Target, the bacterial S4 domain-containing protein YaaA: MKIETEYIKLDSFLKAENIVASGGEAKIIIAEGGVRVNGEVETRRGRKLRPGDRVEAGGETLVVE

Starting antibody Fv: VH: QVQLVQSGAEVKKPGASVKVSCKASGYTFTVYTMNWMRQAPGQGLEWMGWILGLRGKIKYADKFQGRVTFTLDTSISTAYMELSRLRSDDTAVYYCARSNPANKGEGDYWGQGTLVTVSS VL: DVVMTQSPLSLPVTLGQPASISCRSSQSILPSNGYNELHWYLQKPGQSPQLLIYKVSNRASGVPDRFSGSGSGTDFTLKISRVEAEDVGVYYCMQSLNLPYTFGQGTKLEIK

Here is the predicted structure of the unmutated complex.
Amino acid sequence: MKIETEYIKLDSFLKAENIVASGGEAKIIIAEGGVRVNGEVETRRGRKLRPGDRVEAGGETLVVE
Amino acid sequence: QVQLVQSGAEVKKPGASVKVSCKASGYTFTVYTMNWMRQAPGQGLEWMGWILGLRGKIKYADKFQGRVTFTLDTSISTAYMELSRLRSDDTAVYYCARSNPANKGEGDYWGQGTLVTVSS
Amino acid sequence: DVVMTQSPLSLPVTLGQPASISCRSSQSILPSNGYNELHWYLQKPGQSPQLLIYKVSNRASGVPDRFSGSGSGTDFTLKISRVEAEDVGVYYCMQSLNLPYTFGQGTKLEIK
């Protein structure tokens, strides 16, 4: 997805990309190691994502634009 | 402890359908993908597709599109694979396997397999 | 479909000796800014497949360090530094970058 701000938080990104339906679901999948950012498992739901960052979650590979 | 327990062996006639169950335990069922594979006697492994409870995502291998249906019953942590219009070359052991959604299809835990025999 | 080709298809090995299995994909499975989605499984006689190595070189939980994986792009290798009797079975590589996910045809490892 394209963002108009400097960054988007990981949990917000997952919700905006319809990987999860809620922040609660985002919290669970992140805590269980179900999300990679730039190839590394990310466990912080507040991880700041900037244009060029790559997210692997929900069977998808997504790029912040 | 992650466990996947599949339903028992089935014998079917050509043209029938079969529904294999895979009961999961020891993890959050809806946040992992469930893959389905099969292995014909004496042959290699074939991926059939996966289902994910999050957002209701499903992928079917093109070869099975139109004949296979994956479903979940999240209340009992059970995945189902139904294959219709069975042919003799559908005789195989069918496996479910869990994957982390951050990893694509690596299959970290497998069920014990379900033999489906299709014979006239 | 991405074709995964293993060699050898039959691998007789003396106990305690090393073994090496090759897996080649018909096209690169290295995505931009990512990892090769190449995995290795062992199916012991009468058992379900079990994951050995994921994403080329990461050992699955409980897998002994005598198993290692390497490679990139189209060419991948599974190595066993010292073969033990419990290593007998059929080894499969699998790619999961492109749909449909596809397996190699298998390499049967036997003790000679």
């Amino acid at each position: 997805m394209k963002i108009e701000t400097e960054y988007i938080k990981l949990d917000s990104f997952l919700k905006a990309e319809n990987i999860v339906a809620s922040g609660g679901e985002a919290k669970i999948i992140i805590a269980e190691g179900g999300v990679r950012v730039n190839g590394e498992v990310e466990t912080r739901r507040g991880r700041k994502l900037r244009p060029g960052d790559r997210v692997e979650a929900g069977g998808e590979t997504l790029v912040v634009e | 402890q992650v466990q996947l327990v599949q339903s028992g062996a089935e014998v079917k006639k050509p043209g029938a359908s079969v529904k294999v169950s895979c009961k999961a335990s020891g993890y959050t069922f809806t946040v992992y993908t469930m893959n389905w594979m099969r292995q014909a006697p004496g042959q290699g492994l074939e991926w059939m597709g996966w289902i994910l409870g999050l957002r209701g995502k499903i992928k079917y291998a093109d070869k099975f599109q139109g004949r296979v249906t994956f479903t979940l019953d999240t209340s009992i942590s059970t995945a189902y694979m139904e294959l219709s219009r069975l042919r003799s070359d559908d005789t195989a052991v069918y496996y479910c396997a869990r994957s982390n959604p951050a990893n694509k299809g690596e299959g970290d835990y497998w069920g014990q397999g379900t033999l489906v025999t299709v014979s006239s | 479909d991405v074709v995964m080709t293993q060699s050898p298809l039959s691998l007789p090995v003396t106990l305690g000796q090393p073994a090496s299995i090759s897996c080649r994909s018909s096209q690169s499975i290295l995505p931009s800014n990512g990892y090769n989605e190449l995995h290795w499984y062992l199916q012991k006689p009468g058992q379900s497949p079990q994951l050995l190595i994921y994403k080329v070189s990461n050992r699955a939980s409980g897998v002994p360090d005598r198993f290692s994986g390497s490679g990139s792009g189209t060419d991948f290798t599974l190595k066993i530094s010292r073969v033990e009797a419990e290593d007998v079975g059929v080894y499969y590589c699998m790619q999961s970058l492109n749909l449909p996910y596809t397996f190699g045809q298998g390499t049967k490892l036997e003790i000679k």

The site runs from a loop at Asn18 to Ala21, across a helix bearing Ile28, Ile29 and Glu32, to strands carrying Arg36, Arg54, Glu56 and Glu60. Gly33, Gly34, Gly58 and Gly59 leave backbone open to close approach.

Antibody residues are marked VH or VL and numbered sequentially along each chain; unmarked residues belong to the target. Every structure and binding effect here is computed rather than measured.

## Round 1

VH Thr28 hydrogen-bonds to Glu32, VH Arg55 lies along Asn18 to Ala21, and VH Lys57 bonds to Glu60 and the Gly58 backbone. What do VH T28H, R55Q and K57R do?

Prediction: The variant scores above the start and becomes the working design. All those contacts persist, VH His28 adds packing against Ile28 and Glu32, and VH Trp50 meets Gly59. The extra packing may explain the gain, though no mutation is tested alone.

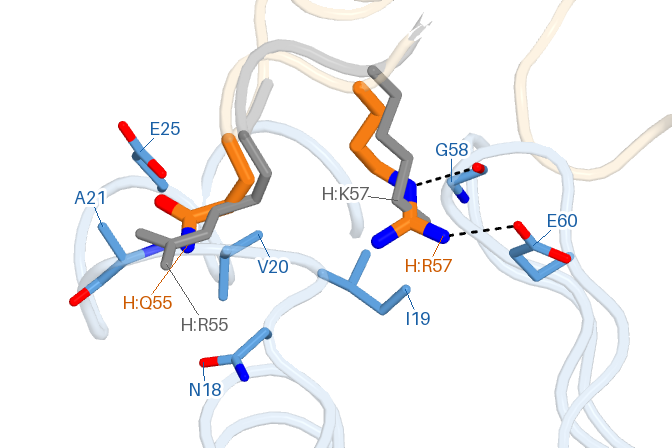
VH R55Q and K57R near Asn18 to Ala21, Gly58 and Glu60, with old side chains gray, new ones orange and target residues blue. Only one of the repeated predictions is pictured each time, with dashes for its possible hydrogen bonds; the text goes by what most predictions agree on, which may be fewer bonds.

## Round 2

VH Leu54 rests on Glu25 and Ile29, and VL Tyr35 on Gly39. How do VH L54W and VL Y35T fare?

Prediction: A weaker binder is expected. VH Trp54 moves to Asn18, Val20 and Ala21, VH Gln55 loses Val20, and VL Thr35 makes no lasting contact. Tryptophan may fit poorly against the helix, while threonine seems too short to reach.

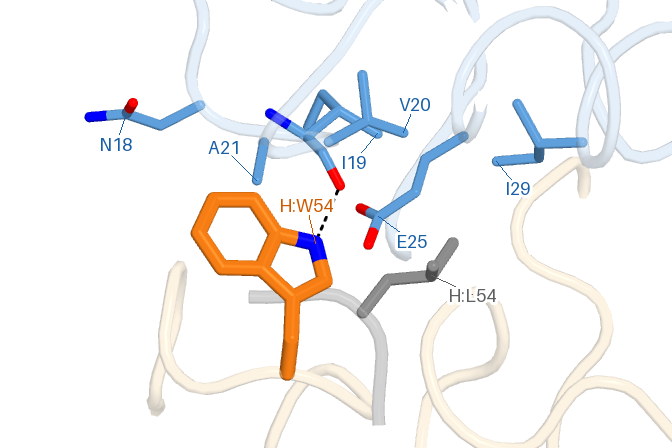
VH L54W with Asn18 to Ala21, Glu25 and Ile29.

## Round 3

VH Tyr32 grazes Glu32, and VH Asn100 hydrogen-bonds to the Gly33 backbone. What follows from VH Y32V and N100L?

Prediction: This pair scores far below the working design, with no reliable bound arrangement. Leucine's side chain cannot make asparagine's hydrogen bond, which is one possible cause.

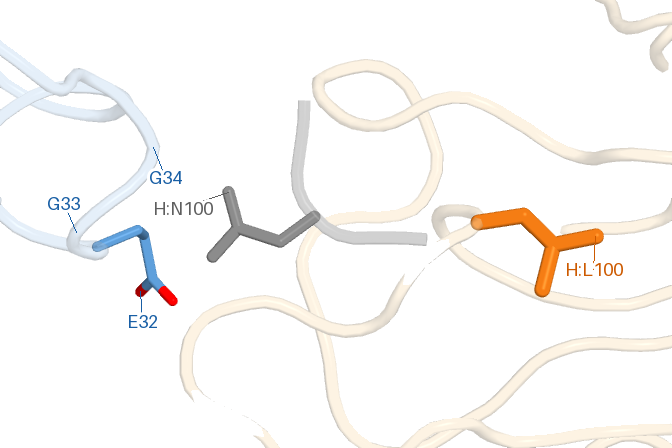
VH N100L, overlaid on the earlier design's pose, beside Glu32, Gly33 and Gly34.

## Round 4

Neither VH Thr33 nor VL Leu99 touches the target consistently. What is the effect of VH T33I and VL L99I?

Prediction: The result is expected to be a stronger binder, and both mutations are kept. VH Ile33 just brushes Gly59, while VL Ile99 stays out of contact. VH Val31 gains Ile29 as VH Gln55 loses Ile19. These small shifts do not clearly explain the improvement.

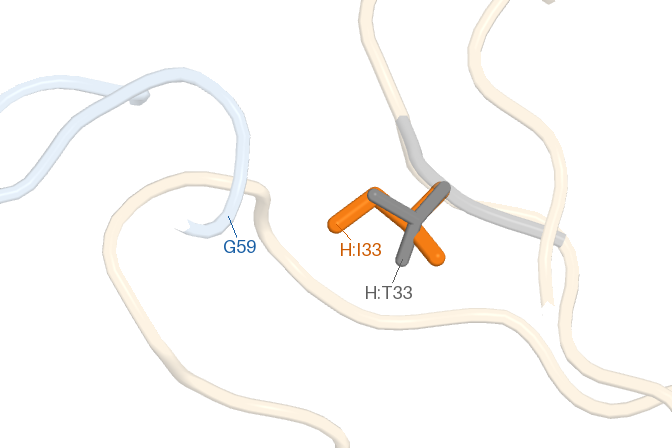
VH T33I beside Gly59.

## Round 5

VH Lys104 lies against Glu60, while VH Ile58 and VL Pro31 have no regular target partner. How do VH I58T, VH K104P and VL P31K compare?

Prediction: Together they score above the working design and are carried forward. VL Lys31 forms a salt bridge with Glu56, VH Pro104 skims Gly59, and VH Thr58 remains unengaged. VH Gln55 gains a hydrogen bond to the Asn18 backbone, though VH Pro101 lets go of Gly58 and Gly59. The new charge pair plausibly contributes, as might a loop stiffened by proline.

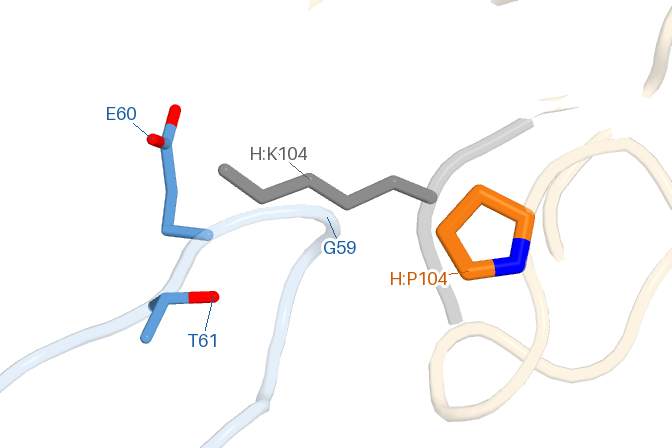
VH K104P near Gly59, Glu60 and Thr61.

## Round 6

VH Tyr32 now hydrogen-bonds to Glu32, VH Leu52 covers Gly58, and VH Lys59 pairs with Glu60. What happens with VH Y32F, L52E and K59P?

Prediction: A much weaker binder is expected, and its placement is uncertain. Likely costs are the missing hydroxyl, the lost positive charge and a carboxylate where leucine met backbone.

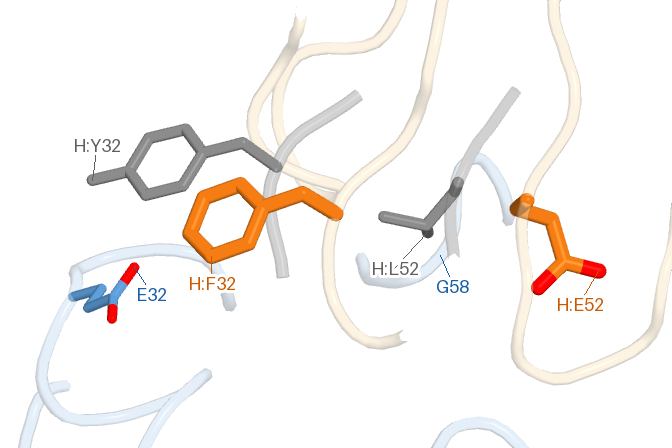
VH Y32F and L52E with Glu32 and Gly58.

## Round 7

VH Arg57 links Glu60 and the Asn18 backbone. VL Asn33 hydrogen-bonds to Glu56, and VL Tyr35 to Glu40. Where do VH R57W, VL N33R and VL Y35M land?

Prediction: They score far below the working design. VH Trp57 leans on Ile19 and Glu60, VL Arg33 pairs with Glu40, and VL Met35 hardly reaches Arg36. VH His28 also loses Glu32. The new salt bridge apparently cannot replace the polar bonds given up.

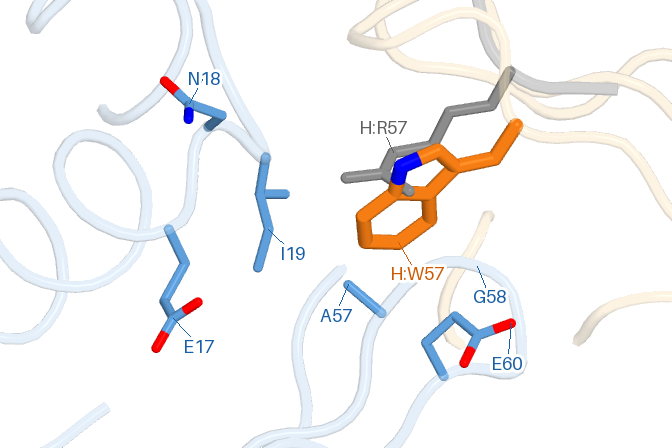
VH R57W near Asn18, Ile19, Gly58 and Glu60.

## Round 8

VH Ala102 nestles against Gly34 and Arg36, bonding to the latter through its backbone. VH Tyr32 and VL Tyr35 bond to Glu32 and Glu40, respectively. What do VH Y32N, VH A102E and VL Y35P bring?

Prediction: The variant is expected to bind far more weakly, and no dependable complex emerges. Glutamate could complement Arg36 in charge but may not fit in alanine's space. Removing the tyrosines could matter as much.

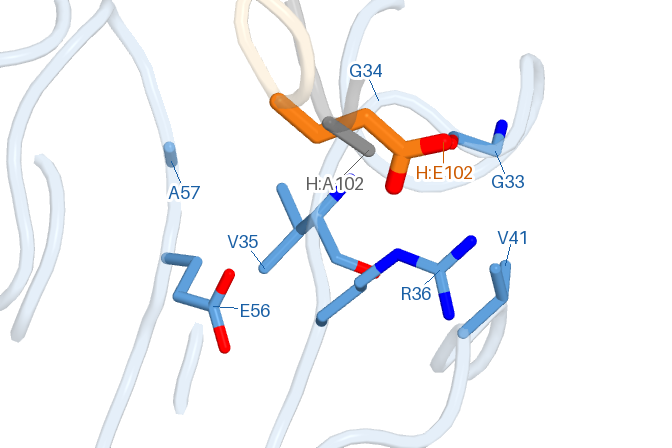
VH A102E beside Gly34, Val35, Arg36 and Glu56.

## Round 9

VH Val31 touches Ile28, VH Leu54 touches Glu25 and Ile29, and VH Lys59 pairs with Glu60. How do VH V31I, L54I and K59R perform?

Prediction: These conservative mutations score below the working design. VH Ile31 spreads over Ile28, Ile29 and Glu32, and VH Arg59 retains the salt bridge, but VH Ile54 leaves the helix for Val20. As in round 2, losing leucine's fit there may be the cost.

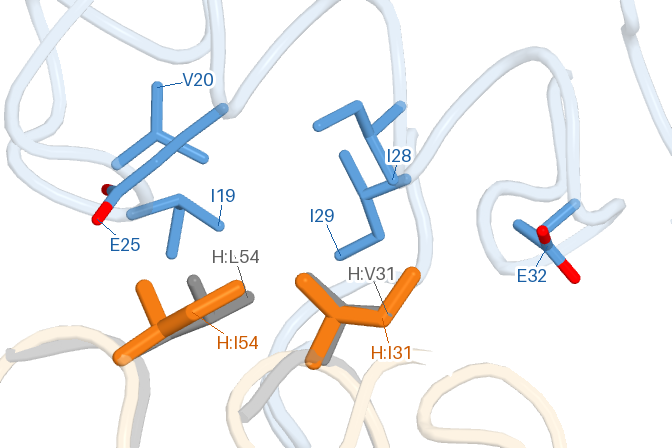
VH L54I and V31I with Val20, Glu25, Ile28, Ile29 and Glu32.

## Round 10

VH Arg57 holds Glu60 and the Asn18 backbone, whereas VL Ser96 has no stable target contact. What comes of VH R57K and VL S96G?

Prediction: Expected binding is much weaker. VH Lys57 keeps Glu60 but switches its hydrogen bond to the Gly58 backbone. VH Lys59 loses its salt bridge, and VH Gln55 loses Val20 and Ala21. Arginine's broad guanidinium group may organize these neighbors, although an indirect effect of the glycine is also possible.

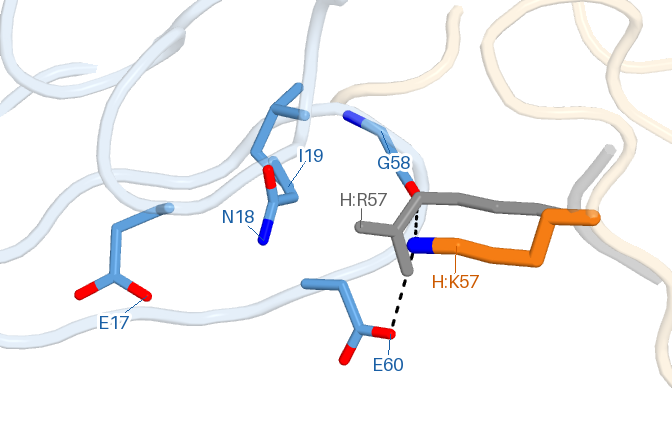
VH R57K among Asn18, Gly58 and Glu60.

## Round 11

VH Trp50 sits on Gly59, VH Gln55 bonds to Asn18 and touches Val20 and Ala21, and VL Ser32 hydrogen-bonds to Arg54. What about VH W50T, VH Q55Y and VL S32V?

Prediction: The combination scores far below the working design. VH Thr50 and VL Val32 disengage, while VH Tyr55 touches Asn18 and Ala21 without the hydrogen bond. Lost packing and polar bonds probably outweigh a new bond from VH Thr30 to Glu25.

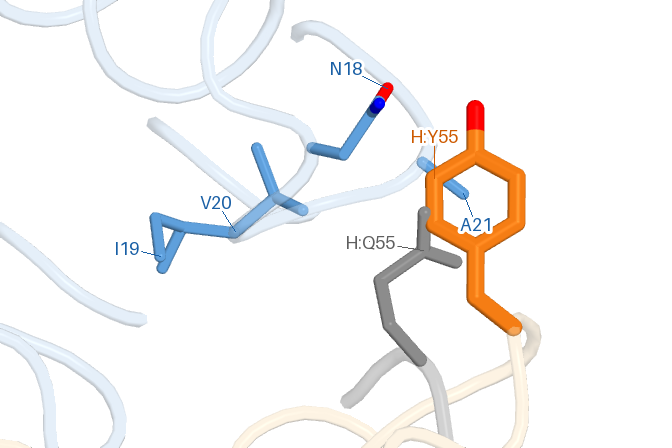
VH Q55Y along Asn18 to Ala21.

## Round 12

VH Lys59 pairs with Glu60, VH Asn100 bonds to the backbone of Glu32 and Gly33, and VH Pro101 fits against Ile29 and Gly34. How does the design respond to VH K59H, N100Y and P101H?

Prediction: It is expected to be a far weaker binder, with no trustworthy pose. Aromatic rings may crowd this close approach to backbone, and a mostly neutral histidine is a poor substitute for lysine's charge.

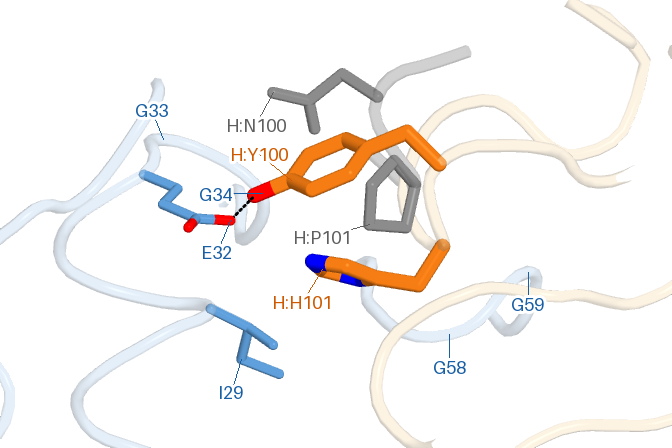
VH P101H and N100Y near Ile29 and Glu32 to Gly34.

## Round 13

VH His28 and VH Tyr32 both hydrogen-bond to Glu32, and VH Arg57 engages Asn18 and Glu60. What results from VH H28Y, Y32S and R57D?

Prediction: The variant scores far below the working design and cannot be placed with confidence. Aspartate would likely repel Glu60, while the other mutations may loosen the hold on Glu32.

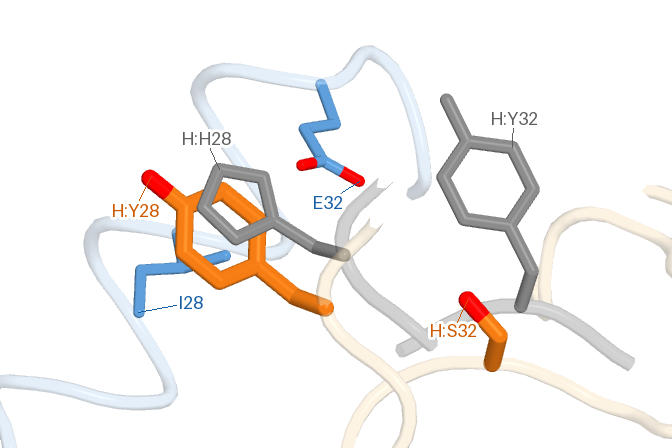
VH H28Y and Y32S beside Ile28 and Glu32.

## Round 14

VH Arg57 bonds to Asn18 and Glu60, VH Pro101 contacts Ile29 and Gly34, and VH Asn103 hydrogen-bonds to Arg36. What do VH R57K, P101I and N103D yield?

Prediction: A much weaker binder is expected. VH Asp103 gains a salt bridge with Arg36 and VH Ile101 adds Gly58, but VH Lys57 scarcely meets Glu60. VH His28 loses Glu32, and VH Trp50 loses Gly59. Together with round 10, this suggests that positive charge alone cannot replace the arginine.

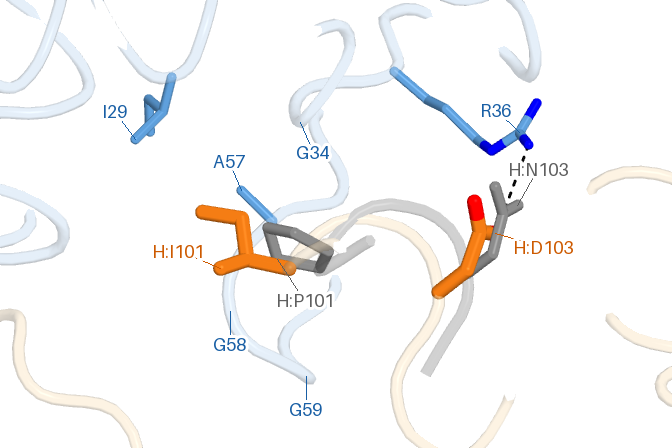
VH P101I and N103D with Ile29, Gly34, Arg36 and Gly58.

## Round 15

VH Gln55 hydrogen-bonds to the Asn18 backbone, VL Asn33 to Glu56, and VL Tyr35 to Glu40. How do VH Q55H, VL N33R and VL Y35D turn out?

Prediction: They score far below the working design. VH His55 keeps the loop packing without the bond, VL Asp35 only grazes Gly39, and VL Arg33 bonds to the Asn38 backbone close to Arg54. Repulsion between the arginines may compound the loss of the original bonds.

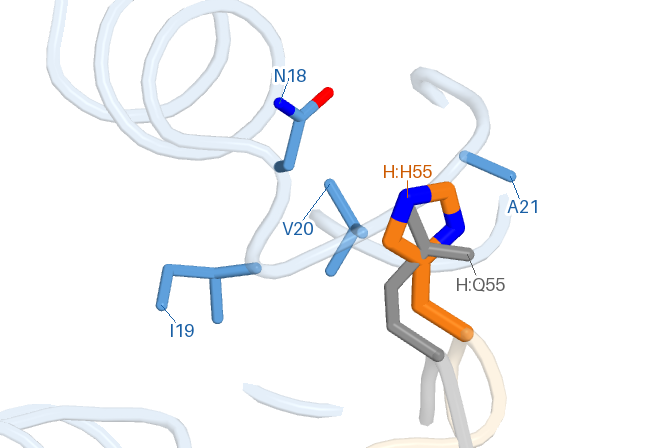
VH Q55H next to Asn18 to Ala21.

## Round 16

VH Asn100 bonds to the backbone of Glu32 and Gly33, and VL Lys55 sits near the similarly charged Arg36. What is the effect of VH N100G and VL K55R?

Prediction: The variant is expected to be a weaker binder. VH Gly100 loses contact, and VL Arg55 presses against Arg36 with the charge mismatch intact. New backbone bonds from VH Pro101 to Gly58 and Gly59 apparently do not compensate.

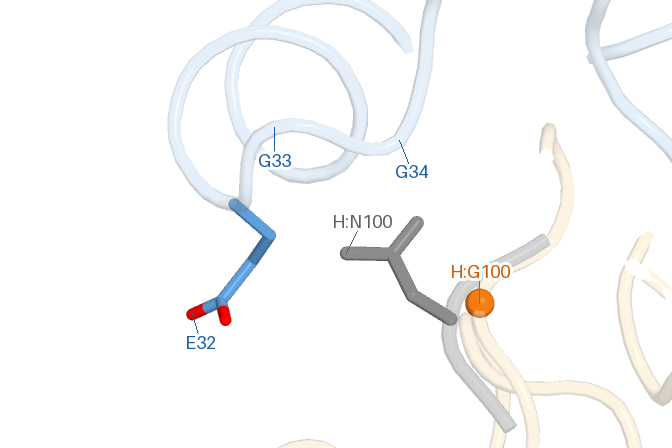
VH N100G beside Glu32, Gly33 and Gly34.

## What the target favors

The best design comes from round 5 and scores far above the start, with a confidently modelled interface. It carries VH T28H, T33I, R55Q, K57R, I58T and K104P, plus VL P31K and L99I.

Final sequence: VH: QVQLVQSGAEVKKPGASVKVSCKASGYHFTVYIMNWMRQAPGQGLEWMGWILGLQGRTKYADKFQGRVTFTLDTSISTAYMELSRLRSDDTAVYYCARSNPANPGEGDYWGQGTLVTVSS VL: DVVMTQSPLSLPVTLGQPASISCRSSQSILKSNGYNELHWYLQKPGQSPQLLIYKVSNRASGVPDRFSGSGSGTDFTLKISRVEAEDVGVYYCMQSLNIPYTFGQGTKLEIK

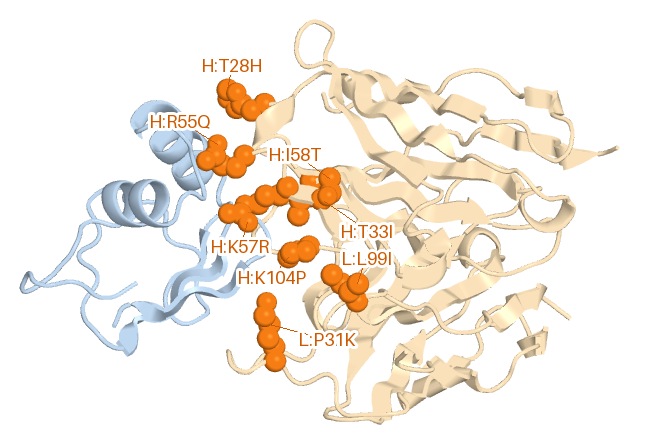
The final complex, with the target pale blue, the binder pale orange and side chains that differ from the start as orange spheres.

Because the mutations come in groups, preferences at single positions are inferences. The predictions favor positive side chains facing the acidic strands: VH Arg57 and VH Lys59 at Glu60, and VL Lys31 at Glu56. They also favor hydrogen-bond donors at the glutamates, with VH His28 and VH Tyr32 at Glu32, VL Asn33 at Glu56 and VL Tyr35 at Glu40. Neutral polar groups, VH Asn103 and VL Ser32, meet Arg36 and Arg54.

Exposed target backbone appears to suit the amides of VH Gln55 and VH Asn100. Nonpolar packing comes from VH Val31 and VH Leu54 on the helix, VH Trp50 and VH Leu52 over Gly59 and Gly58, and compact VH Pro101 and VH Ala102 at Gly34.

The predictions disfavor added bulk at VH 100 to 102, acid near Glu60, arginine at VL 33, and replacement of VH Tyr32 or VL Tyr35. Even close substitutes for VH Leu54 and VH Arg57 appear in lower-scoring variants, and a new salt bridge does not rescue designs that give up established polar contacts.